Q: Which part of the target does this antibody cover? The target is a DNA ligase (ATP) from Mycolicibacterium, possibly one domain of it, and the binder is an antibody Fv.
Target sequence: MRATTEAVIVGAFAGHRGEVGTLVLAAHDEAGQLVLLGQVGTGFSGAERRRLATLLAGTEVSAPPVAVGASMSGVQWFKPRYVGEVAYREYHAGKGLRHASWKGLRSEPASGVCLPRDAGAAPG
Starting HC and LC sequences: VH: QVQLQQSGPELVRPGASVKISCKASGYTFTKYAMNWVKQRPGQGLEWIGWIAPYSDDTKYNEKFKGKATLTVDKSSSTAFMQLSSLTSEDSAVYFCATLLSDMREYWGQGTTVTVSS VL: DIVMTQAAFSNPVTLGTSASISCRSSKSLDDSNYPTSLYWYLQRPGQSPQLLIYRISNRASGVPDRFSGSGSGTDFALRISRVEAEDVGVYYCGQRLRMSITFGTGTKLELK

Computed backbone of the complex, before any changes:
Amino acid sequence: MRATTEAVIVGAFAGHRGEVGTLVLAAHDEAGQLVLLGQVGTGFSGAERRRLATLLAGTEVSAPPVAVGASMSGVQWFKPRYVGEVAYREYHAGKGLRHASWKGLRSEPASGVCLPRDAGAAPG
Amino acid sequence: QVQLQQSGPELVRPGASVKISCKASGYTFTKYAMNWVKQRPGQGLEWIGWIAPYSDDTKYNEKFKGKATLTVDKSSSTAFMQLSSLTSEDSAVYFCATLLSDMREYWGQGTTVTVSS
Amino acid sequence: DIVMTQAAFSNPVTLGTSASISCRSSKSLDDSNYPTSLYWYLQRPGQSPQLLIYRISNRASGVPDRFSGSGSGTDFALRISRVEAEDVGVYYCGQRLRMSITFGTGTKLELK
Repeated sequence: MRATTEAVIVGAFAGHRGEVGTLVLAAHDEAGQLVLLGQVGTGFSGAERRRLATLLAGTEVSAPPVAVGASMSGVQWFKPRYVGEVAYREYHAGKGLRHASWKGLRSEPASGVCLPRDAGAAPG
Repeated sequence: QVQLQQSGPELVRPGASVKISCKASGYTFTKYAMNWVKQRPGQGLEWIGWIAPYSDDTKYNEKFKGKATLTVDKSSSTAFMQLSSLTSEDSAVYFCATLLSDMREYWGQGTTVTVSS
Repeated sequence: DIVMTQAAFSNPVTLGTSASISCRSSKSLDDSNYPTSLYWYLQRPGQSPQLLIYRISNRASGVPDRFSGSGSGTDFALRISRVEAEDVGVYYCGQRLRMSITFGTGTKLELK
């Protein structure tokens, strides 16, 4: 069984007409800072991609709500409001989620979404 | 140097409201959540809630929903907590606190609220 | 709905000896996907609380190495080797879950 984590949707790449492409995800660190968690490009139906495009359209913002280091070309950014669940293999701070797959929207508040265990961190 | 400076003591009557402040300096106020904590005389710590200045998002301990309201003024780097419908149970010291990314945590000096008839 | 329980008082200790303070949670804090966010705080008389330990066993900046934390599941402990007079105060454990904080009931450390 792969691990799962909740994630805040903060951006999306364009997909087919009326659909989102790959989602850009974030979560909170212990200081309550919203930080980049990773990307997820698989695990969506076409209908779900269209539903997400409609849902997120009302929350567009011009600047990323997280630090992204280098410019991410082609990303539409959103207010950190909506939460989904993703399956993944590992999370590495600074690198993101590995092998992420979308599992659907969740009703959890974005304010409670925290970073999962960093696979690269030393124990303790 | 990082500092959280809280407003002075408040003596208030039952049924009134009070708003206390926590002015932050020495770090980027908008990057980190501000927590509020209650401590009754001779008793332990209770978490009230937090506010994220970057998104105006809040989270409250269920016990304090309807009692406490958290706000910020980003231009002055100041967090506020309003307590409403005060009773003797609200007499306490109230702290603001923030944890920064380097795992250093800072606390205000506390604000004493005394609810007295 | 996690309750964090501590004994209200420590056994009084002699300066220079060791003390141990326990914290018990009503449910296991272990999680396969998320680190256990069990914290320890000291509140000296008349002062604001001070973070000592984060994530069970990591000392906060400036905290002497005579403070150490341990535990898992429902049982956690703070150990203080070579207790000094400045260590007198109330010690709280605290757990962060979905950014919410639950404090323990507090343990007062006293000197003989």

A: It covers a mostly polar surface built around the target's strand from H28 to L34, with acidic E30 near its middle. Beside that lie the short helix at S111 and G112, the loop from C114 to R117, and the strand at T4 to E6. HC rests W50 on S111, places L99 and M103 by E30, and pairs the backbone of A33 with that of A31. LC supplies charge: R55 forms a salt bridge with E30, and R98 forms one with E6. All the structures and outcomes discussed here are computed; none has been measured. Residues are numbered straight along each chain.

Q: Step 1 is HC Y32H/LC T36I. Y32 is in CDR-H1, against the target's A31; T36 is in CDR-L1 with no steady contact. How would this change the binder's engagement with the target?

A: It is predicted to strengthen engagement, so both changes carry forward. HC H32 now makes a hydrogen bond to the backbone of A31, where Y32 only rested on that residue. LC I36 gains no more than a light touch on R117. Nearby, HC S101 picks up a hydrogen bond to Q33. A polar ring that can hydrogen-bond plausibly suits the exposed strand, but the two changes come together, so neither can claim the gain.

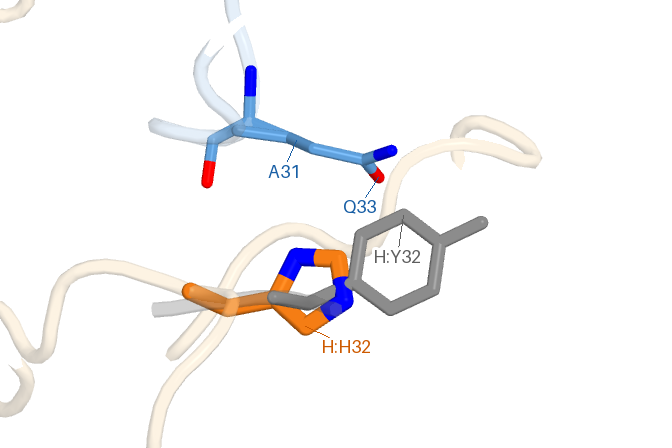
HC Y32H beside the target's A31 and Q33, with the old side chain in gray, the new one in orange and the target's residues in blue. Dashes in these pictures mark polar contacts in a single prediction; the text goes by what most predictions agree on, which may be fewer bonds.

Q: Step 2 is HC L99R. L99 sits in CDR-H3, against E30 and A31. Sort it into one of three bins: stronger binder, weaker binder, or no change.

A: Weaker binder, by a large predicted margin, so the parent stays. On charge alone, arginine near E30 looks attractive. Yet the model cannot place R99 reliably, so no new salt bridge can be claimed. The likely reason is that a long charged chain is a poor substitute for a compact, greasy one beside A31.

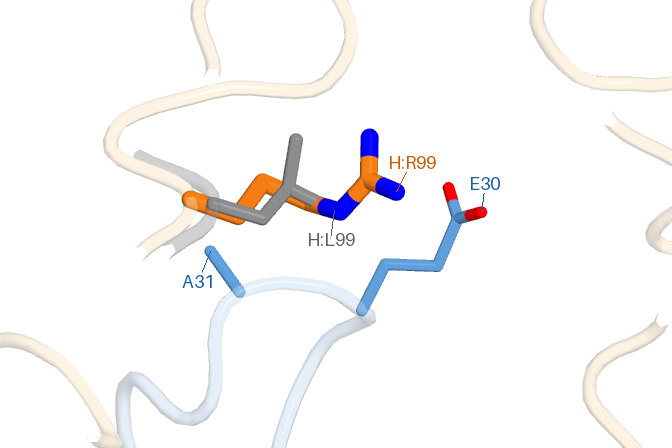
HC L99R laid onto the earlier design's pose, with the target's E30 and A31.

Q: Step 3 is HC M103H, also in CDR-H3, where M103 lightly contacts E30. Up, down, or flat: binding after this change?

A: Down, and far down, in the prediction; the parent is kept. H103 has no dependable position in the model. Histidine is more polar than methionine, which may suit this spot less, but the loss of so light a contact does not explain so large a drop.

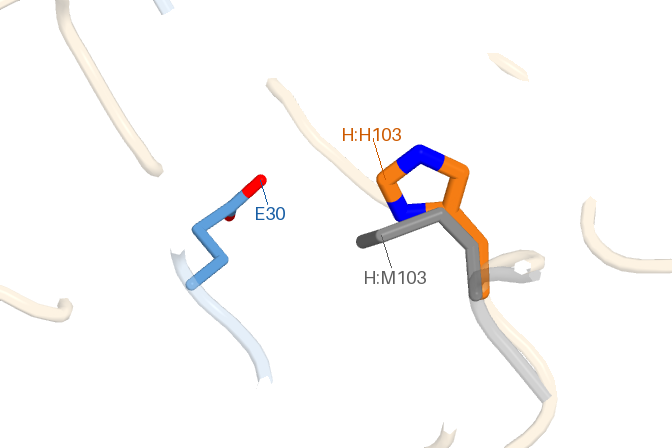
HC M103H laid onto the earlier design's pose, with the target's E30.

Q: Step 4 is HC A52L. A52 is in CDR-H2 and only skims S111. How would this change engagement?

A: It is predicted to strengthen engagement greatly, and L52 joins the parent. The small alanine leaves this spot nearly unused, while leucine lies against H28, G32 and S111 together. HC D57 gives up a hydrogen bond to the backbone of S111, a cost the change seems to outweigh. The inference is that added apolar bulk buries more surface where strand and helix meet.

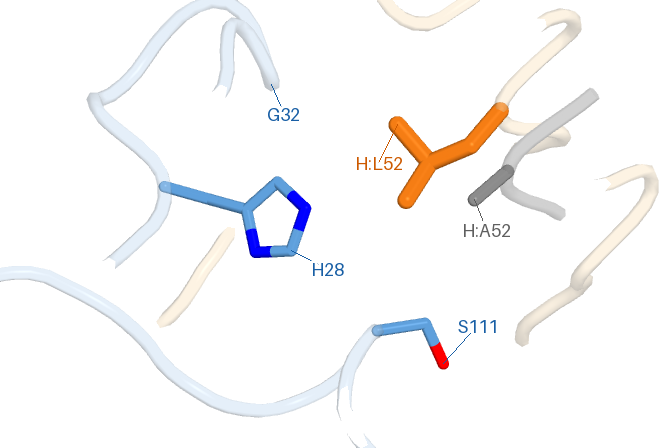
HC A52L with the target's H28, G32 and S111.

Q: Step 5 is HC L99S, which returns to the CDR-H3 leucine against E30 and A31, this time with a small polar side chain. Which bin: stronger, weaker, or no change?

A: Weaker binder, again by a wide predicted margin, and the parent stands. S99 still reaches A31 but loses E30, and HC D57 loses its hydrogen bond to S111. Serine is probably too small and too polar to replace leucine's apolar contact. Arginine has the size but not the greasiness, so both results are consistent with a need for an apolar side chain.

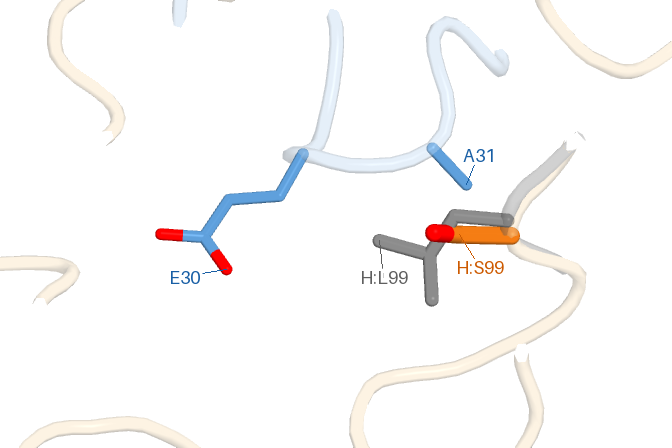
HC L99S with the target's E30 and A31.

Q: Step 6 is HC Y54R/LC Y39R. Y54, in CDR-H2, hydrogen-bonds to H28; Y39, in CDR-L1, hydrogen-bonds to E30. Up, down, or flat?

A: Down, far down, as predicted, and neither change is kept. Neither arginine settles into a reliable position, so both tyrosine hydrogen bonds can no longer be counted on. Tyrosine offers an aromatic face as well as a polar group, and arginine may not replace that combination. Which of the two swaps does the damage cannot be told from this pair.

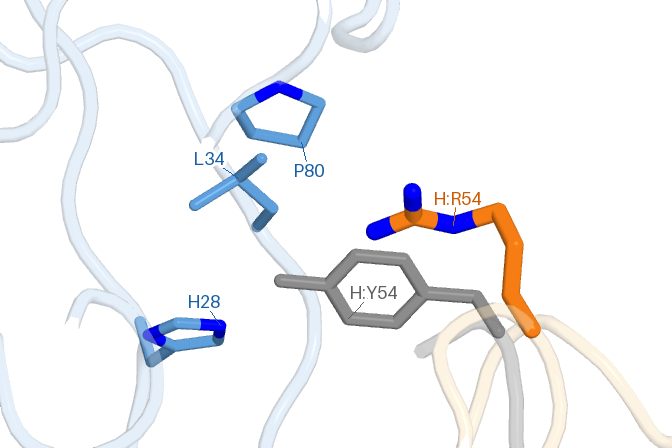
HC Y54R laid onto the earlier design's pose, with the target's H28, L34 and P80.

Q: Step 7 is LC S37G/LC R55K. S37, in CDR-L1, hydrogen-bonds to E30; R55, in CDR-L2, forms a salt bridge with the same residue. How would this change engagement?

A: It is predicted to leave engagement about unchanged, so the parent stays as it is. G37 has no side chain to hydrogen-bond with and merely grazes G124. K55 keeps the salt bridge to E30. The retained positive charge may be enough to cover the loss at position 37.

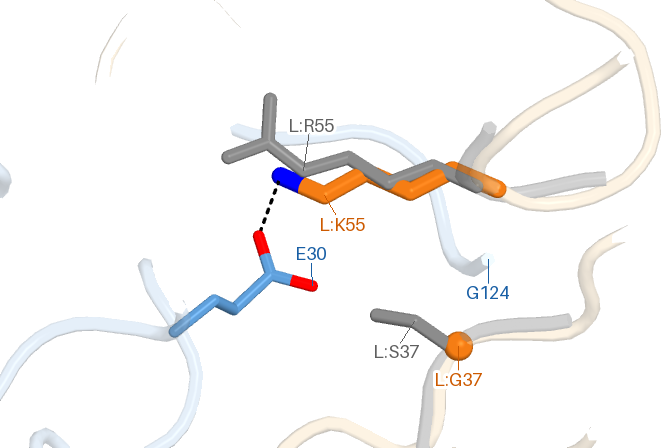
LC R55K and LC S37G with the target's E30 and G124.

Q: Step 8 is LC N33K/LC L38F, both in CDR-L1. N33 lightly contacts P116 and R117; L38 has no steady contact. Which bin does it belong in?

A: Stronger binder, in the prediction, and both changes carry forward. K33 makes only slight contact, now with T4 and R117. At F38, the backbone pairs with that of G124, and HC Y54 comes to rest on P80. LC Y34 and R98 lose their contacts with C114. The new backbone pairing may steady the loop, but the pair does not show which change brings the benefit.

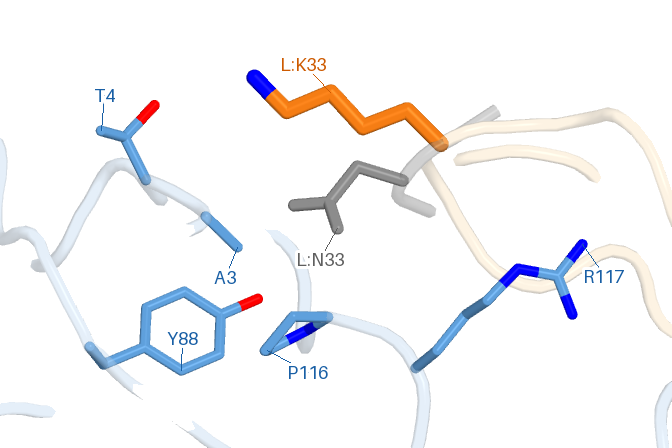
LC N33K with the target's A3, T4, Y88, P116 and R117.

Q: Step 9 is HC H32Y/HC M103I. It restores the original CDR-H1 tyrosine, where H32 now lightly contacts A31 and Q33, and swaps the CDR-H3 methionine against E30 for another apolar residue. Up, down, or flat?

A: Flat, or close to it, by prediction, and the parent is unchanged. Y32 rests more fully on A31 and Q33, and I103 keeps the contact with E30. Isoleucine shares methionine's apolar character, which may be why it is tolerated where histidine is not. As a pair, the changes show no clear advantage for either ring at position 32.

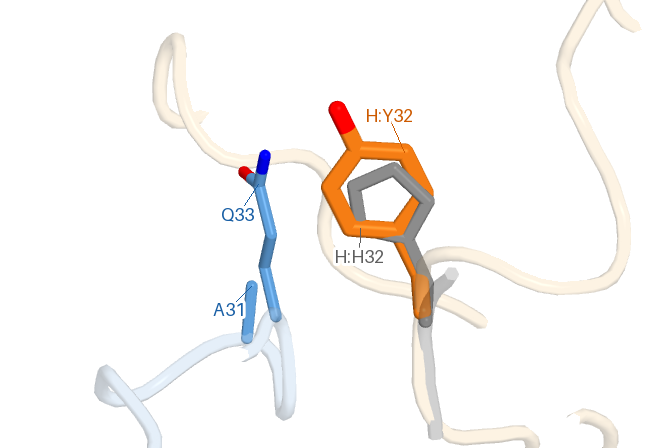
HC H32Y with the target's A31 and Q33.

Q: Step 10 is LC R55Y, at the CDR-L2 position that forms the salt bridge with E30. How would this change engagement?

A: It is predicted to leave engagement about the same, and R55 stays in the parent. The salt bridge goes, but Y55 hydrogen-bonds to E30 and also lies against E30 and G124. A polar aromatic side chain can apparently make up for the lost charge here.

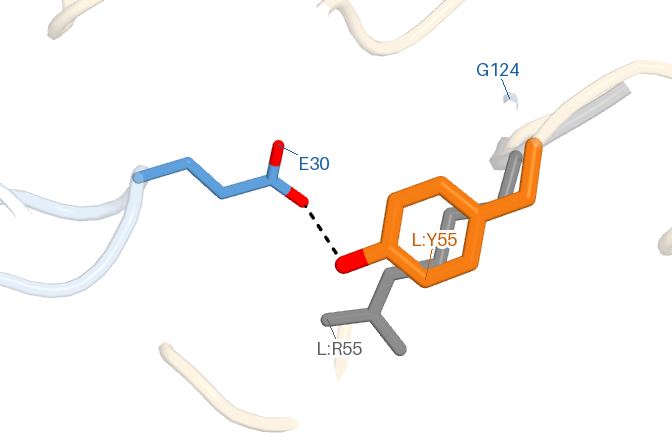
LC R55Y with the target's E30 and G124.

Q: Step 11 is HC S101P/LC K33N. S101, in CDR-H3, hydrogen-bonds to D29 and Q33; K33, in CDR-L1, lightly contacts T4 and R117. Stronger, weaker, or no change?

A: Weaker binder, as predicted, and the parent stays. P101 keeps only a faint contact with Q33, because proline's side chain has no group to hydrogen-bond with. N33 shifts its light contact to P116 and R117, while LC Y34 gains contacts with C114, L115 and P116. Those gains do not rescue the design. The lost hydrogen bonds are a plausible cause, though the change at LC 33 could contribute.

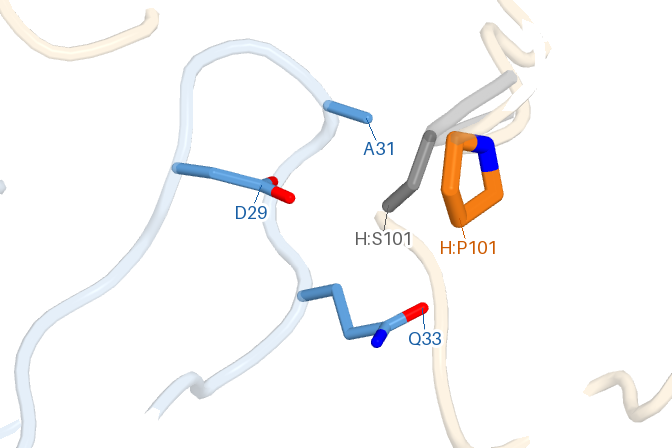
HC S101P with the target's D29, A31 and Q33.

Q: Step 12 is HC A33V/HC Y54R. A33, in CDR-H1, pairs backbone to backbone with A31; Y54, in CDR-H2, hydrogen-bonds to H28 and rests on P80. Up, down, or flat?

A: Down, according to the prediction, and neither change is kept. V33 loses the backbone pairing and only brushes A31 and G32. R54 keeps a hydrogen bond to H28 but leaves P80, and HC L52 loses H28 and G32. The bulkier valine may disturb this close-fitting region, but the two effects cannot be separated.

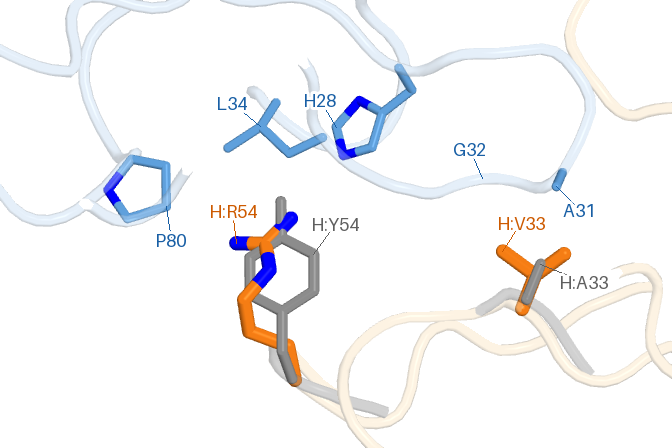
HC Y54R and HC A33V with the target's H28, A31, G32, L34 and P80.

Q: Step 13 is HC L52F, at the CDR-H2 position where leucine lies against H28, G32 and S111. How would this change engagement?

A: It is predicted to weaken engagement, so L52 stays. F52 holds on to H28 but loses G32 and S111. The backbone pairing of HC A33 with A31 and the hydrogen bond from HC Y54 to H28 go too. The larger, rigid ring probably fits this spot less well than leucine, so more apolar bulk is not always better.

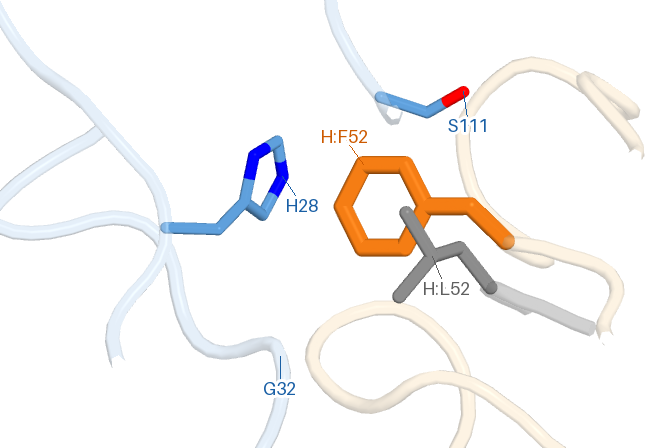
HC L52F with the target's H28, G32 and S111.

Q: Step 14 is HC A33R/LC Y34R. A33 supplies the CDR-H1 backbone pairing with A31; Y34, in CDR-L1, lightly contacts R117. Which bin?

A: Weaker binder, by a large predicted margin, and the parent remains. R33 does gain contacts: it lies against H28 and G32 and hydrogen-bonds to the backbone of S111. But the pairing with A31 disappears, HC L52 loses H28 and G32, and HC L99 loses E30. R34 touches C114 and R117 only lightly. A large charged side chain at HC 33 may displace its neighbors, though the LC change could share the blame.

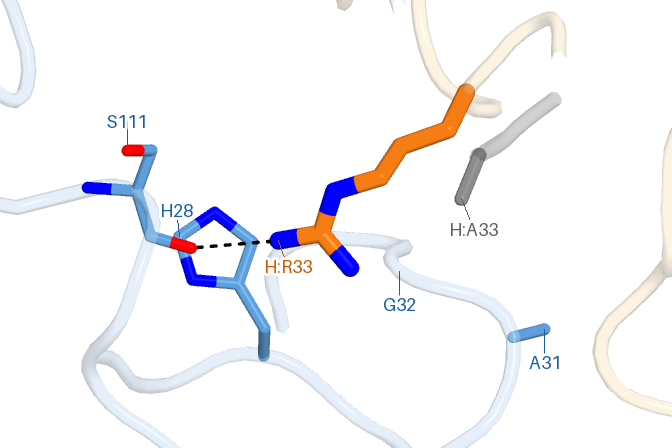
HC A33R with the target's H28, A31, G32 and S111.

Q: Which design stands as the overall best, and what does it carry?

A: The parent set at step 8 does. It carries HC Y32H and A52L with LC N33K, T36I and L38F, and is predicted to be far better than the start.
Final HC and LC sequences: VH: QVQLQQSGPELVRPGASVKISCKASGYTFTKHAMNWVKQRPGQGLEWIGWILPYSDDTKYNEKFKGKATLTVDKSSSTAFMQLSSLTSEDSAVYFCATLLSDMREYWGQGTTVTVSS VL: DIVMTQAAFSNPVTLGTSASISCRSSKSLDDSKYPISFYWYLQRPGQSPQLLIYRISNRASGVPDRFSGSGSGTDFALRISRVEAEDVGVYYCGQRLRMSITFGTGTKLELK

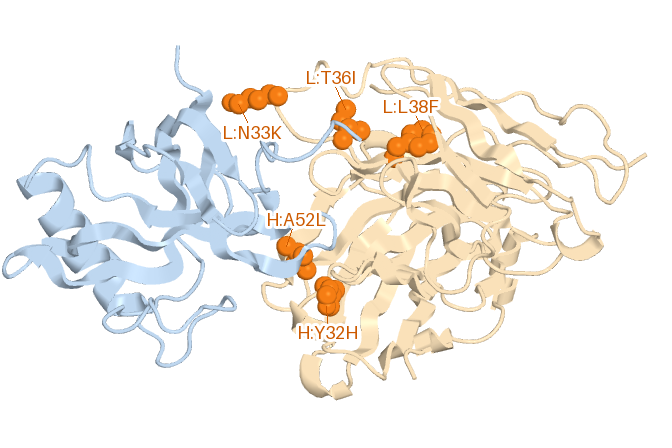
The whole final complex, with the target in pale blue, the binder in pale orange and the side chains that differ from the start as orange spheres.

Q: So what does this target want from a binder?

A: The predictions favor apolar side chains of the right size at the HC center. Position 52 favors leucine over both alanine and phenylalanine. Position 99 favors leucine over arginine or serine, and 103 accepts methionine or, in a paired change, isoleucine, but not histidine.

Around them, polar contacts matter. HC S101 hydrogen-bonds to D29 and Q33, and HC Y54 reaches H28 and P80; replacing either goes badly, though only in paired changes. HC 33 seems to need a small residue that preserves the backbone pairing with A31, since valine and arginine both lose it, again in pairs.

On LC, E30 wants a partner at position 55 that is positively charged or can hydrogen-bond: arginine, tyrosine and, in a pair, lysine all serve. LC Y39 also hydrogen-bonds to E30, and R98 forms a salt bridge with E6, a contact no step tests directly. K33 and F38 help as a pair, with the credit unresolved.

What to avoid is adding arginine simply because E30 is acidic, putting polar residues in the apolar CDR-H3 spots, or crowding the strand where HC 33 and 52 already fit.